Designing a minibinder for Immunity protein 63 from Kribbella

An open sheet face poses an awkward chemical problem: a binder must cover exposed aromatic rings while satisfying the polar and charged groups scattered among them. The target here, Immunity protein 63 of a Kribbella polymorphic toxin system, offered such a face, bordered by loops and a helix. All structures and binding effects below came from computer prediction, with no laboratory measurement.

Target sequence: MRAAAVVETVGRIVEARWPTTEAERVGLFAEVGFLDVSGGDRHFTALGGKGQWSTYDDQFLGFSLFLFEGEARPRYDELRRLLIERFGAPLEEWGPAELPAIAWNVRDLVMSMYCHSDQANCVQLALEHAERSAASERRAGAGR

Starting binder, 87 residues: RIDLLLNINGEPVPVMINTAEEGIAVLIRIEDDGDVRAIVLPAEEVEEDPNTIPVYIEFGMTAEEVAERFREALADEDFEVLVATRR

Computed backbone of the complex, before any changes:
Amino acid sequence: MRAAAVVETVGRIVEARWPTTEAERVGLFAEVGFLDVSGGDRHFTALGGKGQWSTYDDQFLGFSLFLFEGEARPRYDELRRLLIERFGAPLEEWGPAELPAIAWNVRDLVMSMYCHSDQANCVQLALEHAERSAASERRAGAGR
Amino acid sequence: RIDLLLNINGEPVPVMINTAEEGIAVLIRIEDDGDVRAIVLPAEEVEEDPNTIPVYIEFGMTAEEVAERFREALADEDFEVLVATRR
Repeated sequence: MRAAAVVETVGRIVEARWPTTEAERVGLFAEVGFLDVSGGDRHFTALGGKGQWSTYDDQFLGFSLFLFEGEARPRYDELRRLLIERFGAPLEEWGPAELPAIAWNVRDLVMSMYCHSDQANCVQLALEHAERSAASERRAGAGR
Repeated sequence: RIDLLLNINGEPVPVMINTAEEGIAVLIRIEDDGDVRAIVLPAEEVEEDPNTIPVYIEFGMTAEEVAERFREALADEDFEVLVATRR
């Protein structure tokens, strides 16, 4: 799987209407070429990697996808360059030099990417609905 | 939201857990062919099944607390938490 193909697929996802219902989620995942998208275990495969999706308050929240096993750092660096080229300056970058992370606000979504160059040795890419994510975090924080 | 990548008997298993919802469980199912699945459902819907290992998640847990809960439940398996990130 090439980094440019990942960026192209992300572009298609961010330009689509973000799903709310299960039927809408299945439709988006199928449209962009994600596989095994209707399983009850919330797993899917995409872009040569494995992922899982989640909900909040019975609405689709987003997904996380683990890519480029064994190639974390060079693929993260390449993806970072291409994603900045496509989507502009990130909202934030953080983490130590060997385990960096980056995030963007894109339309009504938050996109985040992590370089897990330690034992995991993979890139994590996640997309989630910004308001649903913020609401979820406020509720979780209130419970602590 | 807590995102996990688990290594269970050599199989990478992604799990997304929303600790802002109460009473959820993750059922770890290990298939005969070695494939591993993680099924997220309401805790009250968990049924006894010798082929699954339930991991109960409580409201407001941190990523570290969730990872420890998995480690305790899967102590008899070849298990490691490779990634635990919080959004």

Each mutant was made from, and compared with, the working design, meaning the best binder so far.

1. With A20R/E21M, predicted binding moved downward. The binder's loop residue Ala20 had nestled among target Tyr56, Ser136, Arg139 and Ala140. Arginine gained a salt bridge to target Glu137 but kept only the Ala140 packing, while Met21 traded a hydrogen bond to the target's Asp57 backbone for contact with its Tyr56. The niche may have been too tight for arginine.

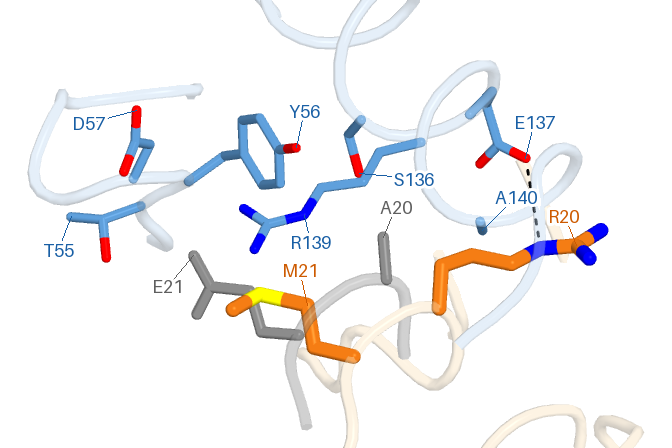
A20R/E21M near target Tyr56, Glu137 and Ala140, with old side chains gray, new ones orange and target residues blue. These views use one predicted model apiece and draw its polar contacts as dashes; some don't hold up in repeat predictions, and the text doesn't count them.

2. The computed change for P14L/E21V was a large decrease, and the model could not place the binder reliably. Pro14, in the binder's second strand, had rested against target His43, Lys50, Gly51 and Phe66. Its compact ring may have suited that spot, although the loss of Glu21 could also have mattered.

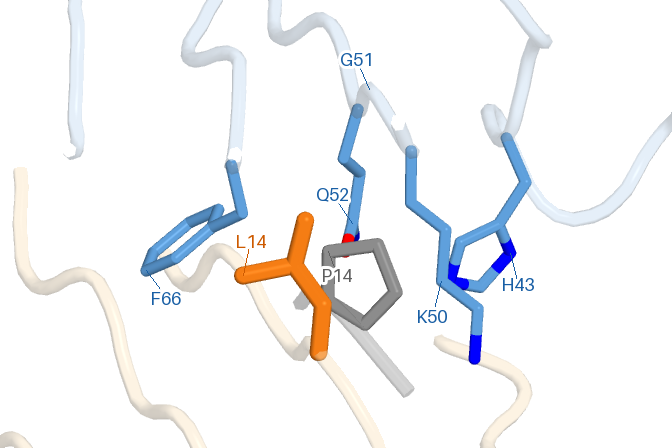
P14L beside target His43, Lys50, Gly51 and Phe66.

3. The short version for L5N/F59Y: much worse predicted binding, with no dependable docked structure. Leu5, in the binder's first strand, had packed on target Phe66, and its loop residue Phe59 on target Arg139, Ala140 and Gly143. Asparagine is a poor hydrophobic partner for a ring, making it a plausible but unproven culprit.

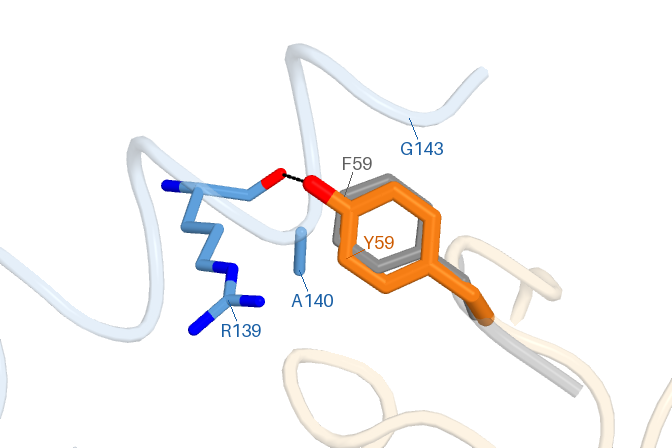
F59Y beside target Arg139, Ala140 and Gly143.

4. In the F59P/V83A mutant, the predicted association was about as strong as before. Pro59 only grazed target Ala140, and Ala83, in the binder's sixth strand, kept target His116 but lost Phe66. Neither larger side chain seemed essential, but the mutations were not kept.

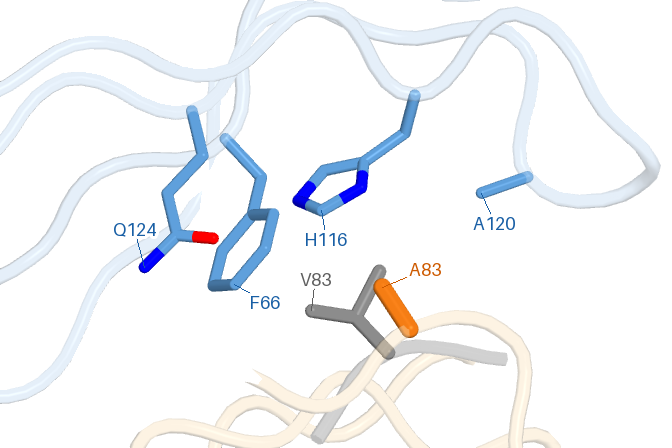
V83A near target Phe66 and His116.

5. Carrying R1H/L82Y, the binder was predicted to be impaired. At the start of its first strand, a salt bridge to target Glu128 became a hydrogen bond and packing. Tyr82, in the sixth strand, leaned on target Gln119 instead of Ala120. The binder's Pro14 also lost its backbone hydrogen bond to target His43, so the cost may have been spread out.

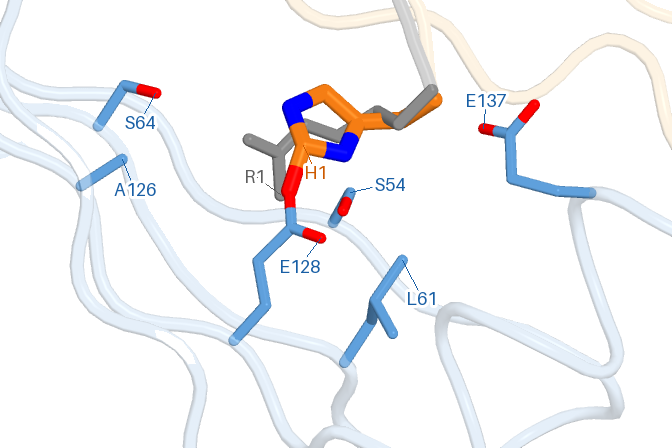
R1H near target Glu128 and Glu137.

6. For N18Q/A38N/G60F/T62V, modelled binding fell steeply and no credible complex emerged. The binder's loop residue Asn18 had hydrogen-bonded to the target's Thr55 backbone and Ser136, while the other mutated positions had only skimmed the target. Glutamine may have overshot those partners, or replacing the flexible Gly60 may have strained the binder's loop.

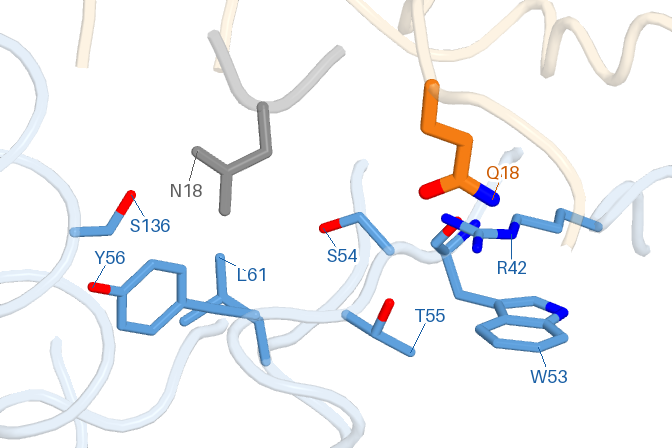
N18Q, laid onto the earlier design's pose, near target Thr55 and Ser136.

7. F59R/V83F gave a large predicted decrease, again without a trustworthy binding mode. Arginine replaced the ring lying against the target's helix end. Phenylalanine added bulk where Val83 already met target Phe66 and His116, so crowding was one possible cause.

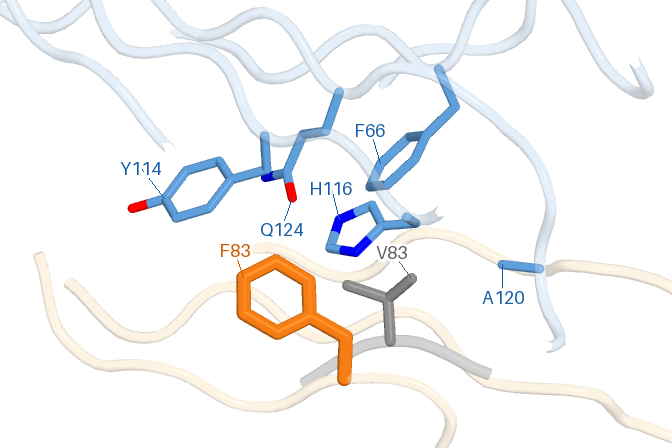
V83F near target Phe66, Tyr114 and His116.

8. In brief, P12H/V83A was predicted to bind better, and it became the working design. His12, in the binder's second strand, kept the backbone hydrogen bond to target Lys50 and added a side-chain bond to target Glu69, which proline cannot donate. Ala83 still touched target His116. Since V83A had also appeared in a neutral mutant, histidine was the likelier contributor, though it was never tested alone.

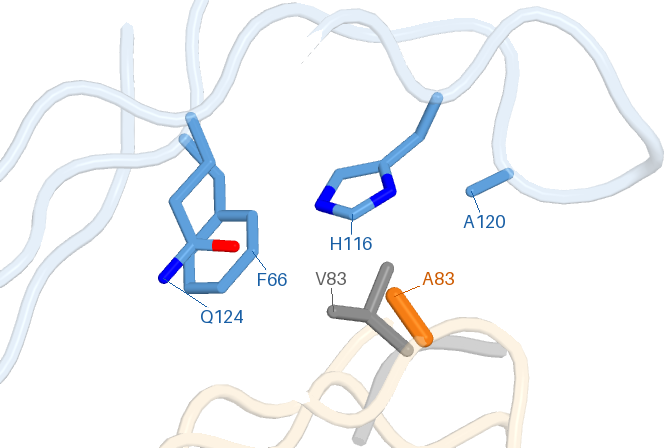
V83A with target Phe66, His116, Ala120 and Gln124.

9. In I39R/A83P, the modelled association was far weaker, with no settled pose. Ile39, in the binder's fourth strand, had packed on target Asp41, and Ala83 on target His116. Arginine might have suited the aspartate, but proline removes a backbone NH and may have distorted the sixth strand.

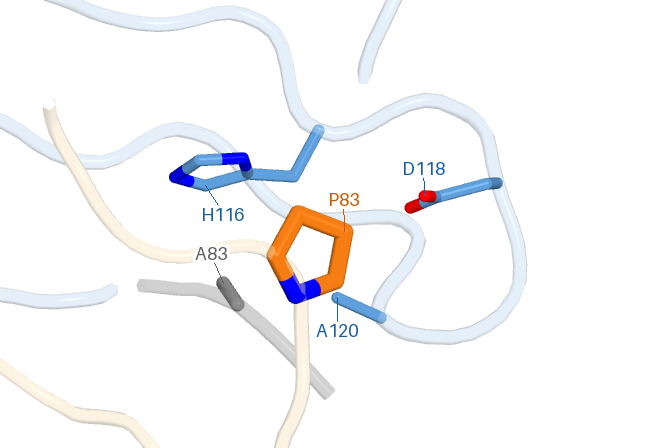
A83P, laid onto the earlier design's pose, near target His116, Asp118 and Ala120.

10. Carrying R1M/M61E, the binder improved in the prediction, and both mutations were kept. Met1 gave up the salt bridge to target Glu128, packed on target Ser54 and Leu61, and retained its backbone bond to target Glu137. The binder's Arg87 also gained packing on target Tyr114 and Ala126. Loop position 61 stayed marginal to target Arg144, so methionine's nonpolar fit was the more visible explanation.

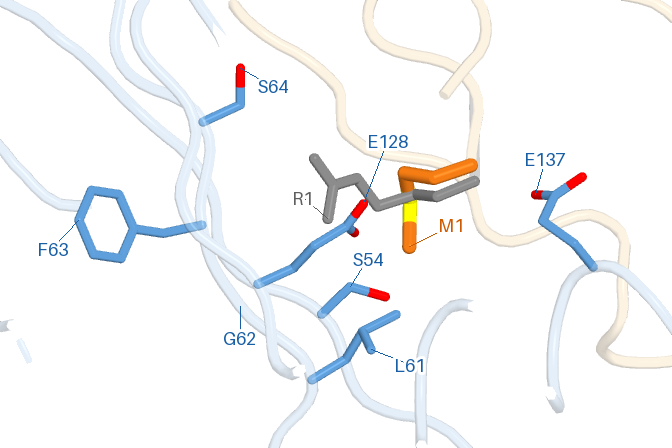
R1M near target Ser54, Leu61, Glu128 and Glu137.

11. Per the model, E21Y/V40L/F59R/R87V moved predicted binding upward, giving a new working design. Tyr21 packed on target Tyr56 and Arg139 and hydrogen-bonded to the target's Asp57 backbone. Arg59 bonded to the backbone of target Arg139 and Ala142, plausibly because exposed carbonyls at a helix end welcome a positive donor. Leu40, in the fourth strand, reached target Arg42, while the terminal Val87 kept target Tyr114 but lost a salt bridge to Glu128. The credit could not be divided.

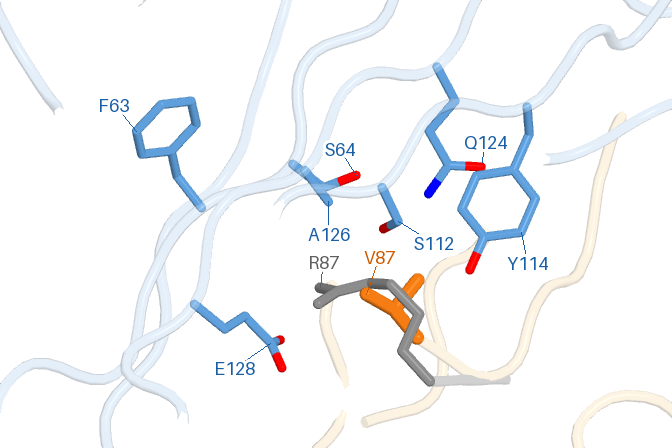
R87V near target Tyr114, Ala126 and Glu128.

12. The predicted change for T19A/R59H was a decrease. The shorter His59 packed on target Gly143 but lost arginine's bonds to the target backbone, and the binder's Tyr21 came off target Tyr56. Loop position 19 hardly met the target either way, which pointed toward position 59.

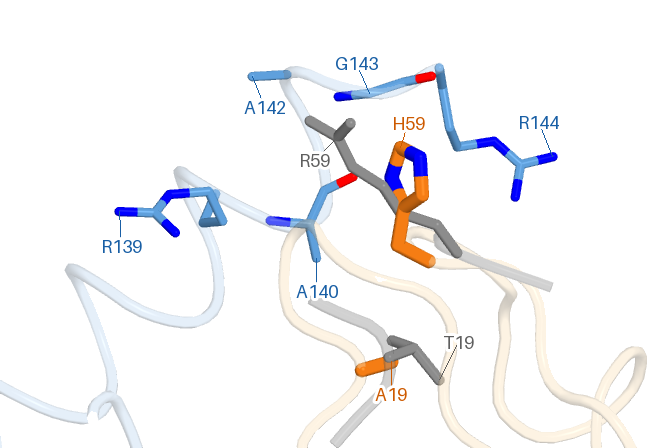
R59H and T19A near target Arg139, Ala140, Ala142 and Gly143.

13. The short answer for M16G/A38K was little or no predicted change, and it was not adopted. Met16, in the binder's second strand, had spread across target Gln52, Trp53, Ser54, Phe63 and Ser64, whereas glycine merely brushed Gln52. Lys38, in the fourth strand, hydrogen-bonded to that same glutamine. The contacts did not explain why losing so much packing cost so little.

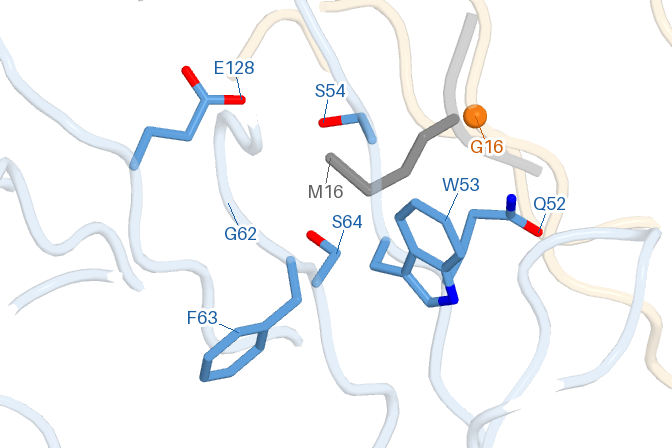
M16G over target Gln52, Trp53, Ser54 and Ser64.

14. In H12P/A20G/Y21Q/R59F, the computed association was much weaker. Pro12 lost the hydrogen bonds to target Lys50 and Glu69, and Gly20 left its niche nearly empty. Gln21 bonded to the target's Thr55 backbone but gave up tyrosine's packing, and Phe59 replaced hydrogen bonds with packing on target Arg139 and Gly143. These losses probably added up.

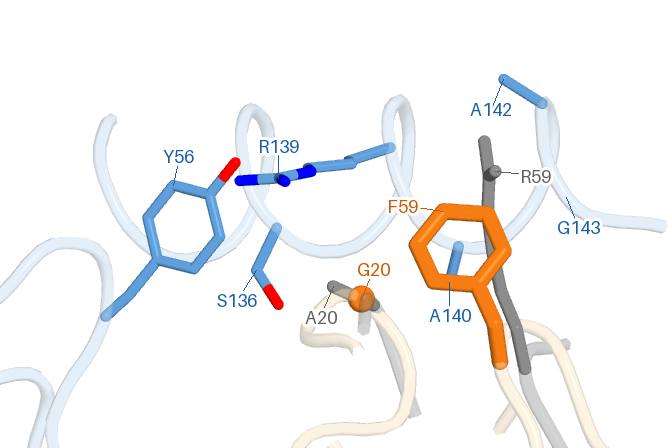
A20G and R59F near target Tyr56, Ser136, Arg139 and Ala140.

15. Carrying V15E/Y21F, the binder was predicted to bind less well. Phe21 still packed on target Tyr56 and Arg139 but no longer bonded to the Asp57 backbone, suggesting that tyrosine's hydroxyl mattered. Glu15, in the second strand, gained a salt bridge to target Arg42 and a hydrogen bond to target His43, although stripping water from its charge may have offset both.

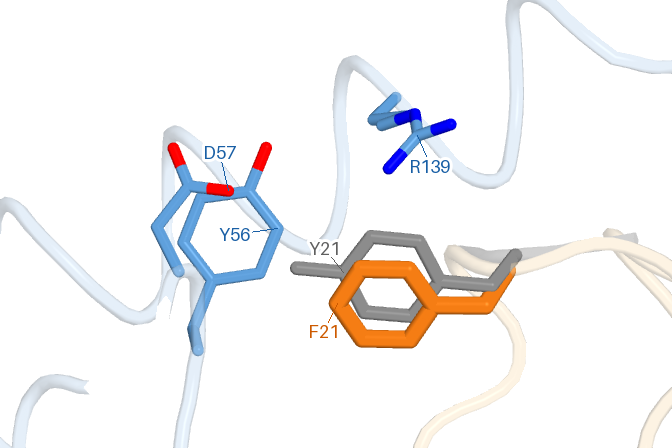
Y21F beside target Tyr56, Asp57 and Arg139.

16. After A20E/R59Q/E80V/R86Q, modelled binding declined. Glu20 kept the niche contacts and bonded to target Ser136, but the binder's Asn18 lost its own bond to that serine. Gln59 held the target's Arg139 backbone but not Ala142. In the sixth strand, Gln86 reduced a salt bridge with target Glu137 to a hydrogen bond, and position 80 remained peripheral. Several modest polar losses probably combined.

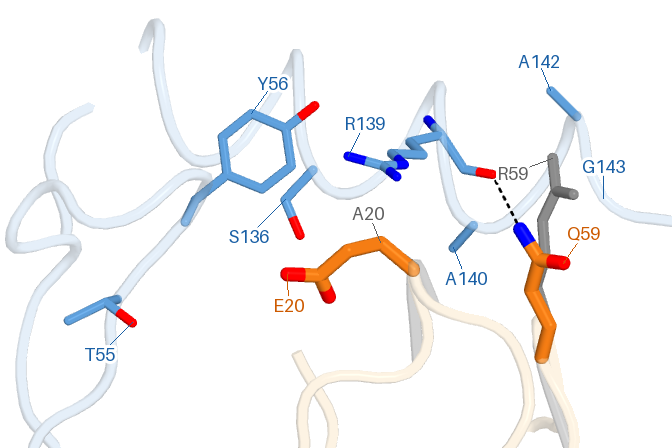
A20E and R59Q near target Ser136, Arg139, Ala140 and Ala142.

17. L5V/V13A produced a large predicted decrease and no convincing complex. Val13, in the binder's second strand, had scarcely reached target His43, whereas Leu5 had packed on target Phe66. Valine may have been too short for that ring, though shrinking both side chains could also have loosened the binder's fold.

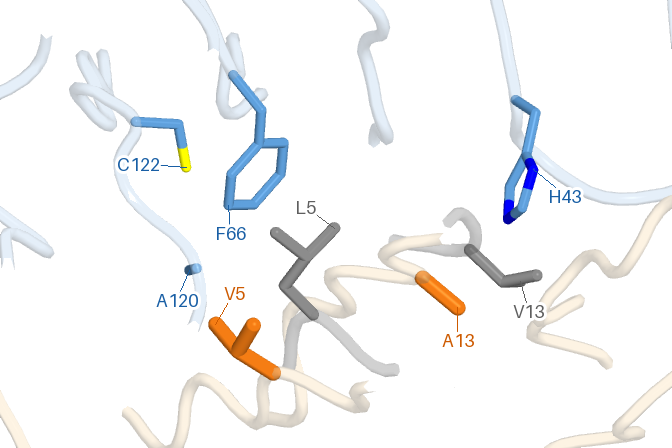
L5V/V13A near target His43, Phe66, Ala120 and Cys122.

The best design overall was mutant 11, carrying R1M/P12H/E21Y/V40L/F59R/M61E/V83A/R87V. It was predicted to bind far better than the start, with a confidently modelled interface.

Final sequence: MIDLLLNINGEHVPVMINTAYEGIAVLIRIEDDGDVRAILLPAEEVEEDPNTIPVYIERGETAEEVAERFREALADEDFEVLAATRV

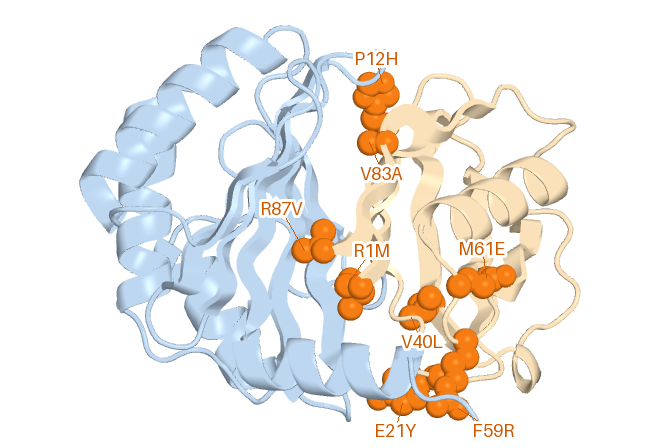
The whole final complex, with the target pale blue, the binder pale orange and side chains that differ from the start as orange spheres.

On this target's sheet, the predictions favored nonpolar binder residues: Leu5 and Pro14 against target Phe66, a small residue at 83 against target His116, and Met1 near target Ser54. Binder Met16 covered much of the sheet but appeared replaceable, at least alongside Lys38. At the target's helix, they favored alanine at 20, a ring with a hydrogen-bond donor at 21, and a long donor such as arginine at 59. The polar links worth preserving ran from binder His12 to target Glu69, Asn18 to target Thr55 and Ser136, Asp3 and Thr85 to target Gln124, and Arg86 to target Glu137.

The predictions argued against shorter or polar residues at binder position 5, glycine or long charged residues at 20, and phenylalanine or proline at 83. New salt bridges did not guarantee a predicted gain. Because every mutant combined mutations, each of these preferences remained an inference.